# Reviewing a nanobody against a tea plant repeat protein

A tyrosine, offering both an aromatic ring and a hydrogen-bonding group, stood out at this mostly helical site, where hydrophobic side chains met several acidic ones. The target was the pentatricopeptide repeat-containing protein At5g16640, mitochondrial-like isoform X1, from Camellia sinensis, possibly just one domain of it.

Target sequence: MEIIVLMVTETNKNVFPDVLTFNTLINAFCKEGMAKEAENVLEFMVQRGVGPVVVTYNTLTDGYCLLGHMDRAIEVFHSMVDKGIEPNILCYNILINGYCKNIKIEEKRP

Starting binder, a 113-residue nanobody (VHH): DVQLVESGGGLVQPGGSLRLSCAASESSFRLYIMAWYRQGPGEQRELVAVIAGNGNSNYADSVKGRFTISRDNAKNMVYLLMSNLRPEDTAVYYCNRPRASPWGQGTQVTVSS

All structures and binding changes here were computed predictions, with nothing measured. Numbering ran sequentially along each chain rather than by an antibody scheme. Each variant was made from the best design so far and compared with it, and only improvements were carried forward.

## 1. Binder Leu31 in CDR1

The predicted change in binding for leucine 31 to threonine was a decrease. Threonine kept the backbone hydrogen bond to target Tyr92 but lost leucine's packing against target Val81 and Glu86, probably because it was too short. New framework contacts with target Lys104 and Ile105 did not make up the difference.

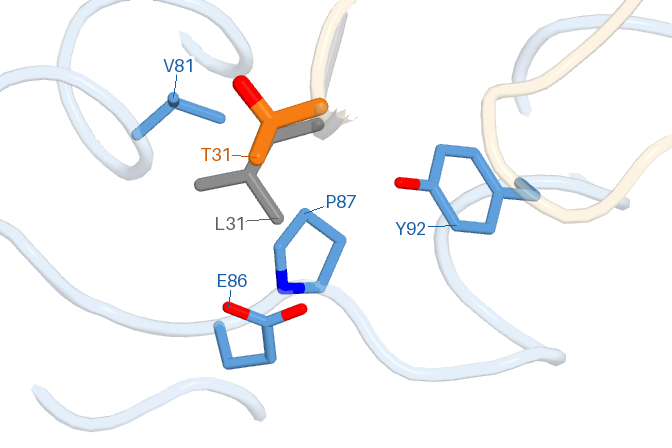
Leucine 31 to threonine, with the old side chain gray, the new one orange, and target Val81, Glu86, Pro87 and Tyr92 blue. These views use one predicted model apiece and draw its polar contacts as dashes; the discussion ignores those that don't recur across predictions.

## 2. Binder Leu31 in CDR1

Leucine 31 to isoleucine likely disfavored complex formation, according to the prediction. Isoleucine traded target Glu86 for Pro87, while binder Tyr32 lost target Val81 and Asp82, and binder Ile33 lost target Phe77. Like threonine, isoleucine branches next to the backbone, a shape that may have suited this loop poorly.

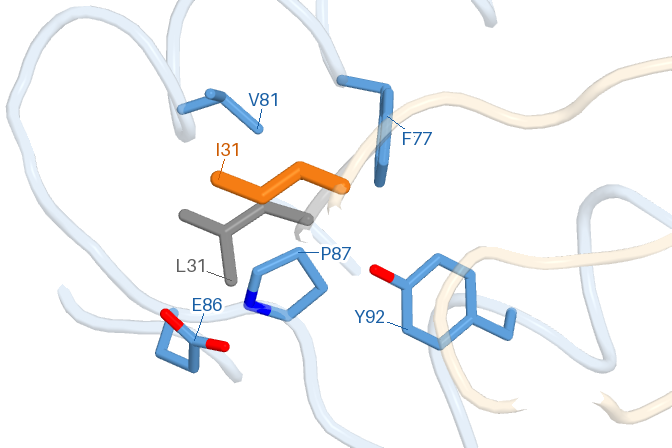
Leucine 31 to isoleucine, with target Phe77, Val81, Glu86, Pro87 and Tyr92.

## 3. Binder Arg30 in CDR1

Arginine 30 to phenylalanine was predicted to yield a far looser binder. Arginine had formed a salt bridge with target Glu86, which an uncharged ring could not reproduce. The variant could not be placed reliably on the target, so blaming the lost charge remained an inference.

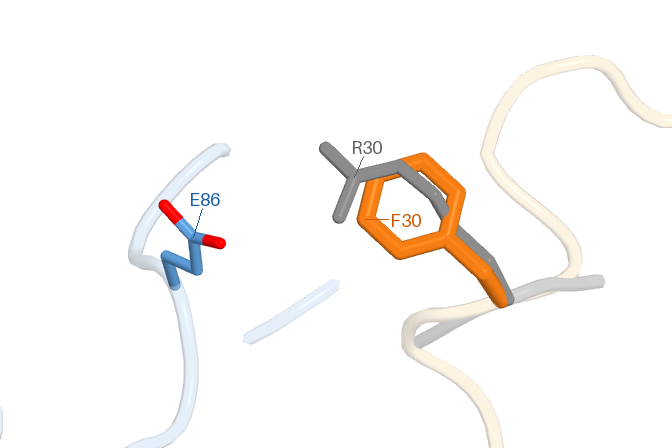
Arginine 30 to phenylalanine, with target Glu86.

## 4. Binder Tyr32 in CDR1

The computed affinity of the tyrosine 32 to glycine variant came out far behind the best design so far. Tyrosine had rested against target His78 and Val81 and hydrogen-bonded to Asp82. No dependable arrangement of the complex emerged with glycine, which presumably removed that support and may also have loosened the loop.

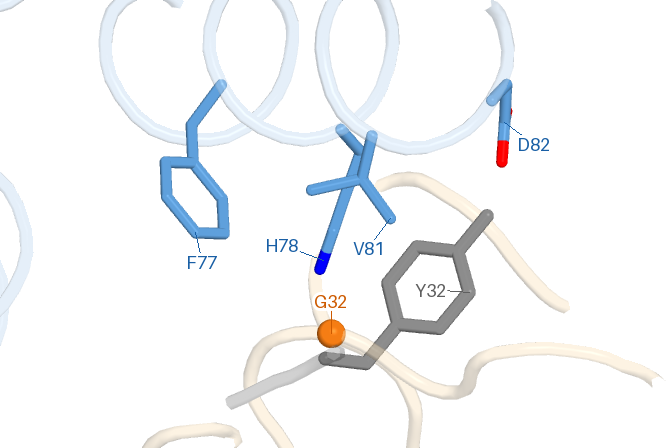
Tyrosine 32 to glycine, with target Phe77, His78, Val81 and Asp82.

## 5. Binder Asn58 in CDR2

For asparagine 58 to alanine, the predicted change in binding was a large increase. Asparagine had touched target Ile96 and Cys100, whereas alanine touched only Cys100. Binder Leu31, Ile33 and Asn56 picked up target Pro87, Ile74 and Ile96 respectively, although some other packing was lost.

Replacing a polar amide with a methyl group may have let the binder settle against this hydrophobic patch. Ala58 was carried forward.

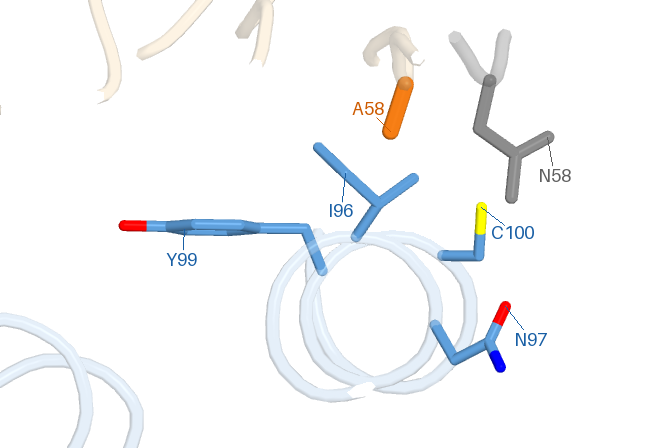
Asparagine 58 to alanine, with target Ile96, Asn97, Tyr99 and Cys100.

## 6. Binder Ala58 in CDR2

Alanine 58 to leucine was expected to disfavor complex formation strongly. Leucine reached target Tyr99 as well as Cys100, but binder Ile33 lost target Ile74 and Phe77, and binder Asn56 lost target Ile96. With both asparagine and leucine faring much worse than alanine, small size seemed to matter more than hydrophobicity alone.

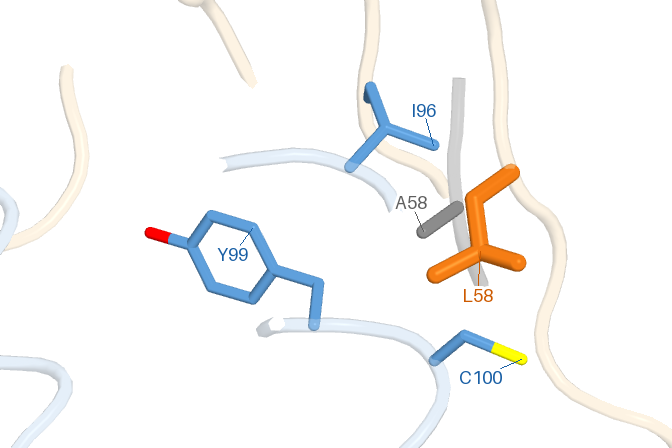
Alanine 58 to leucine, with target Ile96, Tyr99 and Cys100.

## 7. Binder Tyr32 in CDR1

Tyrosine 32 to lysine yielded a binder modelled as roughly equivalent to the best design so far. Lysine preserved the packing against target His78 and Val81 and replaced the hydrogen bond to Asp82 with a salt bridge. Taken with glycine, this suggested that a long side chain with a polar tip sufficed, aromatic or not. Binder Tyr32 stayed.

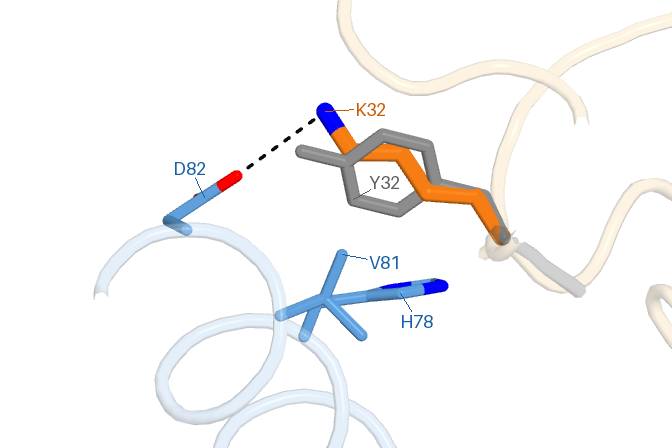
Tyrosine 32 to lysine, with target His78, Val81 and Asp82.

## 8. Binder Ala52 in CDR2

In predicted affinity, the alanine 52 to phenylalanine variant came out far behind. Alanine had fitted against target Tyr92 and Ile96, and the ring added Leu95 and Tyr99. However, the binder shifted, and its Leu31 lost target Glu86, Pro87 and the backbone hydrogen bond to Tyr92. The extra bulk probably pushed CDR1 out of place.

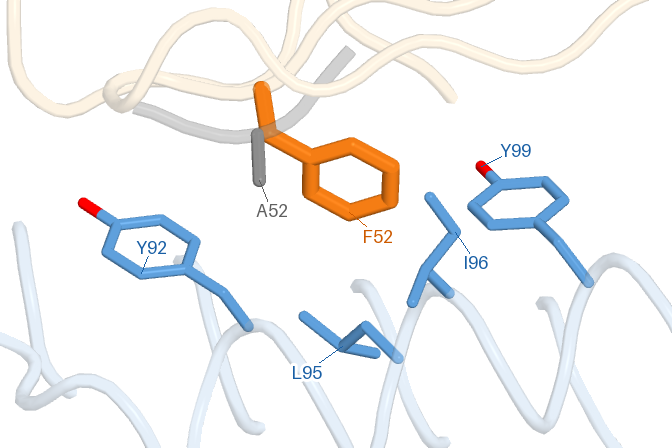
Alanine 52 to phenylalanine, with target Tyr92, Leu95, Ile96 and Tyr99.

## 9. Binder Arg99 in CDR3

The computed change in binding for arginine 99 to glycine was essentially none. Arginine had formed salt bridges with target Asp71 and Glu75 and lain against Ile74, while glycine only grazed Ile74. The contacts did not explain this tolerance, though salt bridges can contribute little where water competes for the charges. Arginine was retained.

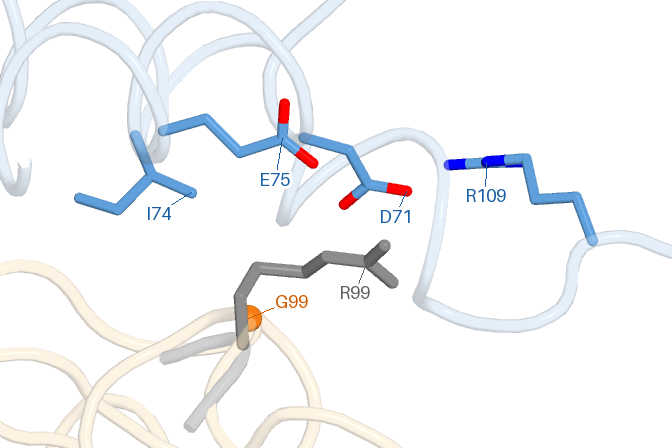
Arginine 99 to glycine, with target Asp71, Ile74, Glu75 and Arg109.

## 10. Binder Leu31 in CDR1

Leucine 31 to arginine likely left complex formation about unchanged in the model. Arginine kept leucine's contacts with target Val81, Glu86, Pro87 and Tyr92, and an added salt bridge to Glu86 brought no clear benefit. The position appeared to accept side chains with enough reach and no branch beside the backbone. Leucine remained.

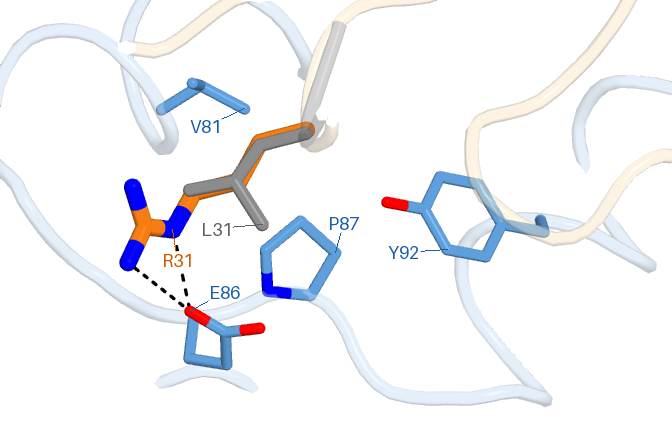
Leucine 31 to arginine, with target Val81, Glu86, Pro87 and Tyr92.

## 11. Binder Gly53 in CDR2

Glycine 53 to asparagine yielded a binder predicted to be about as tight as the best design so far. Asparagine packed against target Tyr92, which glycine had only brushed, but binder Asn54 lost that same partner, and CDR1 lost contacts with target Phe77 and Pro87. Gains and losses may have cancelled, and glycine stayed.

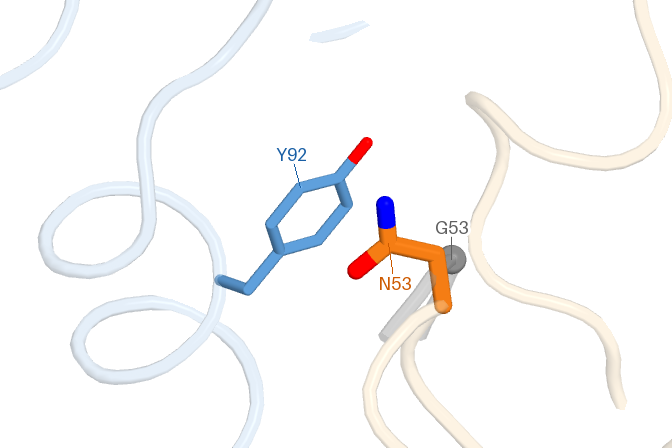
Glycine 53 to asparagine, with target Tyr92.

## 12. Binder Arg97 in CDR3

The modelled affinity of the arginine 97 to asparagine variant came out behind. Arginine had leaned on target His78, which the shorter asparagine hardly reached. The binder moved, and its Arg99 left target Asp71 and Ile74 for His78. Because binder Arg99 had seemed dispensable, the lost packing at position 97 or the shift itself was the likelier cause.

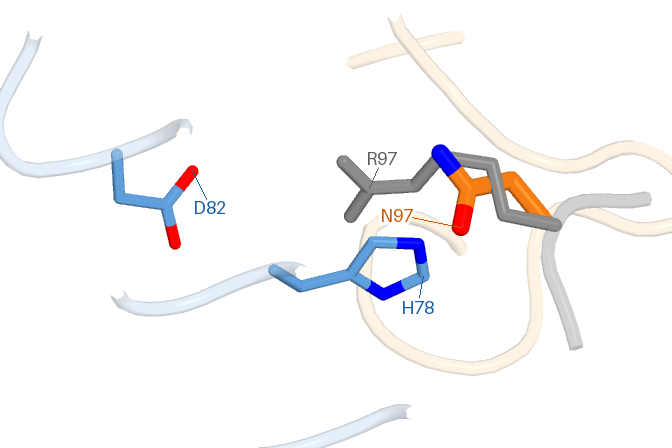
Arginine 97 to asparagine, with target His78 and Asp82.

## 13. Binder Pro98 in CDR3

The predicted effect of proline 98 to tyrosine was a decrease in binding. Tyrosine kept the contact with target Ile74 and gained a backbone hydrogen bond to His78. Yet the binder repositioned, separating its Ile33, Leu47 and Asn56 from target Ile74, Ile103 and Ile96 respectively. Proline's compact, rigid ring may have held a loop shape that suited the wider interface.

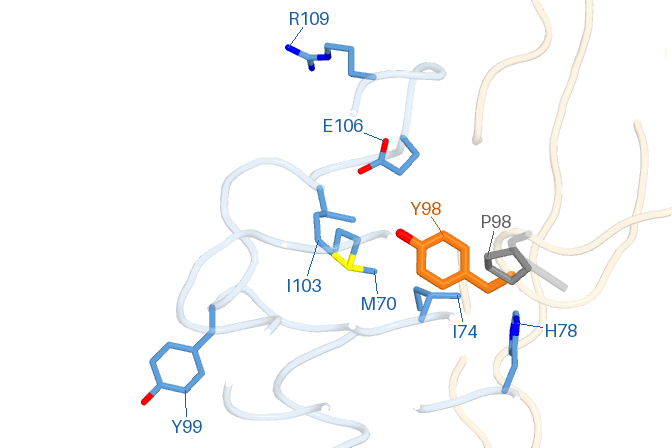
Proline 98 to tyrosine, with target Ile74, His78, Tyr99 and Ile103.

## 14. Binder Val50 in CDR2

Valine 50 to lysine was predicted to disfavor complex formation by a wide margin. Valine had sat against target Tyr99, and the variant produced no trustworthy bound structure. A long, charged side chain was plausibly hard to accommodate on this hydrophobic stretch of helix.

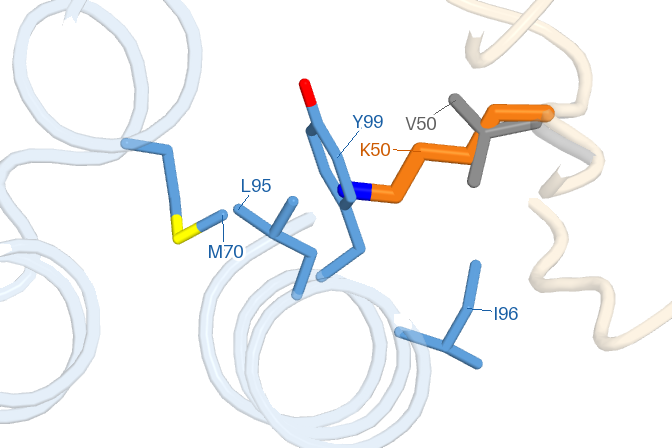
Valine 50 to lysine, laid onto the earlier design's pose, with target Met70, Leu95, Ile96 and Tyr99.

## 15. Binder Ile33 in CDR1

Isoleucine 33 to phenylalanine yielded a tighter binder in the prediction. The ring kept isoleucine's contacts with target Ile74, Phe77 and Leu95 and extended to Tyr92, Ile96 and Tyr99, while the residue gained a backbone hydrogen bond to target His78.

Fuller occupation of this hydrophobic pocket apparently outweighed binder Leu31 losing target Pro87 and its backbone hydrogen bond to Tyr92. Phe33 was carried forward alongside Ala58.

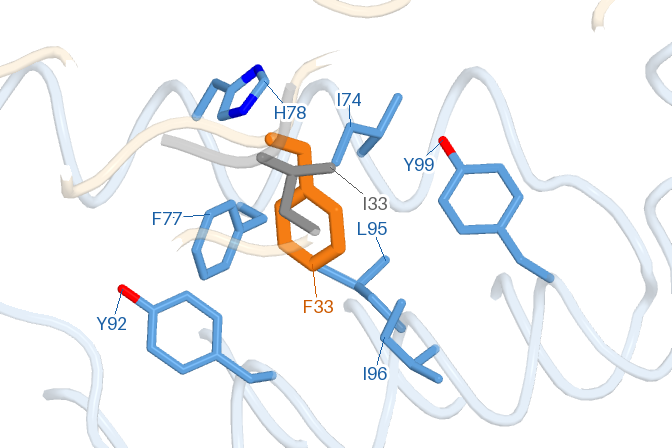
Isoleucine 33 to phenylalanine, with target Ile74, Phe77, His78, Tyr92, Leu95, Ile96 and Tyr99.

## 16. Binder Phe33 in CDR1

Set against the best design so far, the predicted affinity of the phenylalanine 33 to leucine variant came out about even. Leucine held target Phe77, Tyr92, Leu95 and Tyr99 but gave up Ile74, Ile96 and the bond to His78. Binder Leu31 recovered its contacts with target Pro87 and Tyr92, perhaps compensating. An aromatic ring thus seemed optional, though phenylalanine was kept.

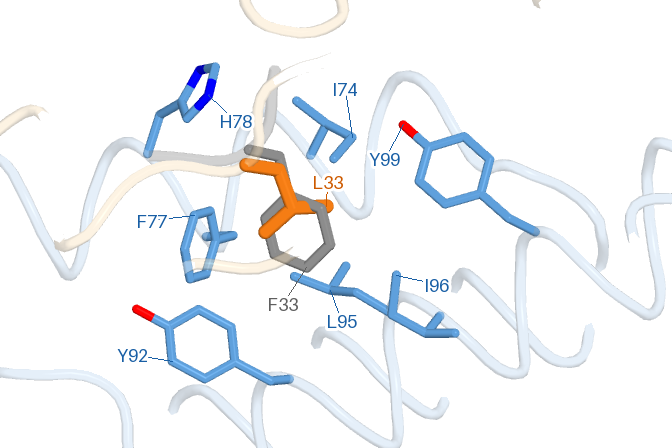
Phenylalanine 33 to leucine, with target Phe77, Tyr92, Leu95 and Tyr99.

## 17. Binder Phe33 in CDR1

For phenylalanine 33 to tyrosine, the computed change in binding was a decrease. Tyrosine hydrogen-bonded to the backbone of target Tyr92 but lost Ile96 and Tyr99, so placing a hydroxyl here may have cost more than the bond repaid. The two better residues at this position, phenylalanine and leucine, both reached target Tyr99, while isoleucine and tyrosine did not.

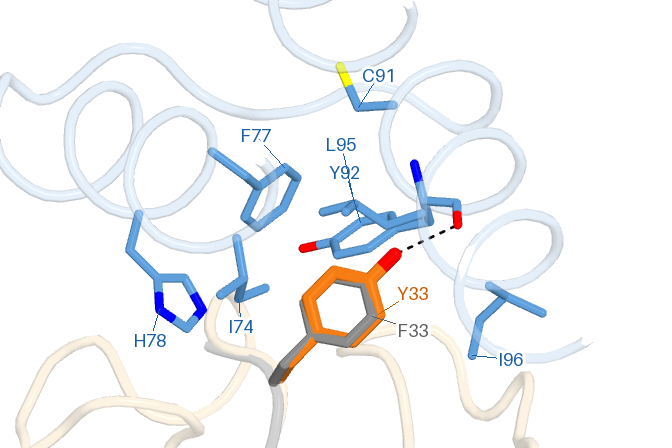
Phenylalanine 33 to tyrosine, with target Phe77, His78, Tyr92, Leu95 and Ile96.

## 18. Binder Tyr59 in CDR2

Tyrosine 59 to asparagine was expected to leave complex formation largely unaffected. Both side chains made only glancing contact with target Ile103, which suggested a peripheral position. The substitution was not adopted.

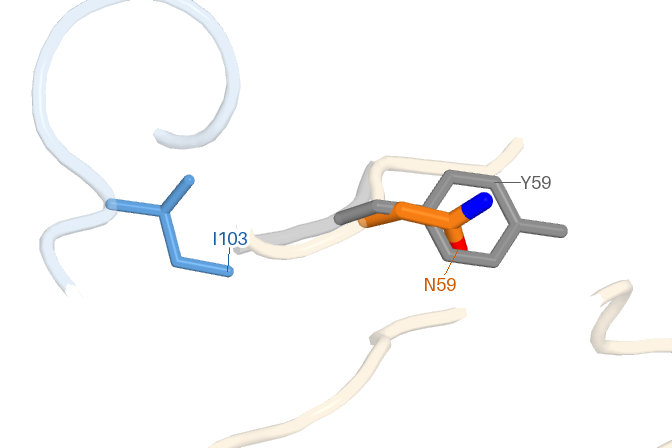
Tyrosine 59 to asparagine, with target Ile103.

## 19. Binder Arg99 in CDR3

Arginine 99 to lysine yielded a binder computed to be about equivalent to the best design so far. Lysine kept the packing against target Asp71, Ile74 and Glu75 and the salt bridge to Asp71. It lost the bridge to target Glu75 but also avoided arginine's close approach to the like charge of target Arg109. As with glycine, the position appeared tolerant, and arginine stayed.

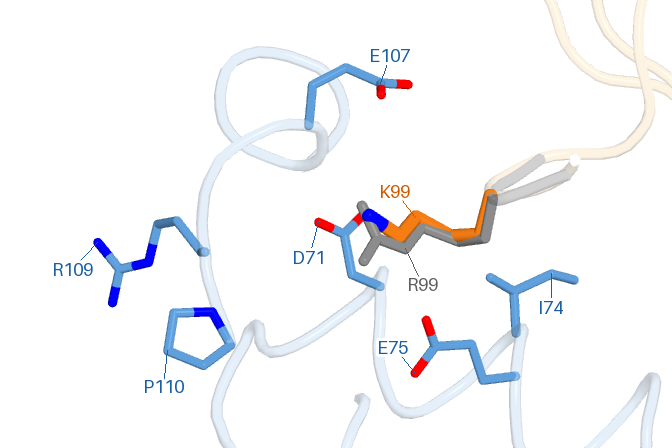
Arginine 99 to lysine, with target Asp71, Ile74, Glu75 and Arg109.

## The final design and the target's preferences

The best design overall combined asparagine 58 to alanine with isoleucine 33 to phenylalanine. It was predicted to bind far better than the starting nanobody, and its interface was modelled with confidence.

Final sequence: DVQLVESGGGLVQPGGSLRLSCAASESSFRLYFMAWYRQGPGEQRELVAVIAGNGNSAYADSVKGRFTISRDNAKNMVYLLMSNLRPEDTAVYYCNRPRASPWGQGTQVTVSS

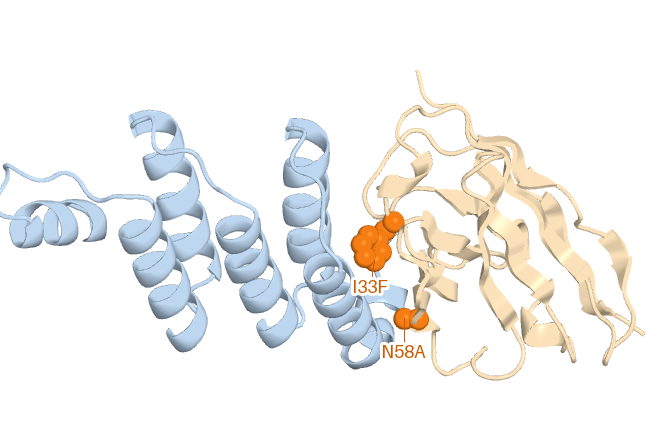
The whole final complex, with the target pale blue, the binder pale orange, and the changed binder side chains Phe33 and Ala58 as orange spheres.

The predictions favored a close hydrophobic fit to target Phe77, Tyr92, Leu95, Ile96 and Tyr99. Binder position 33 did best with phenylalanine or leucine, and less well with isoleucine or tyrosine. In CDR2, compact nonpolar residues were preferred: alanine at 52 and 58, and valine at 50. Bulk at either alanine, or lysine in place of the valine, carried a large predicted penalty.

Toward target His78, Val81, Asp82 and Glu86, the predictions favored arginine at binder position 30, leucine or arginine at 31, and tyrosine or lysine at 32. In CDR3 they supported keeping Arg97 and Pro98, although each, like Arg30, faced only one alternative. Binder positions 53, 59 and 99 tolerated what was tried.

The predictions argued against losing the charge at binder position 30, branching beside the backbone at 31, or removing the side chain at 32. They also argued against enlarging a residue simply to add local contacts, since at binder positions 52, 58 and 98 those gains came with losses elsewhere in the interface.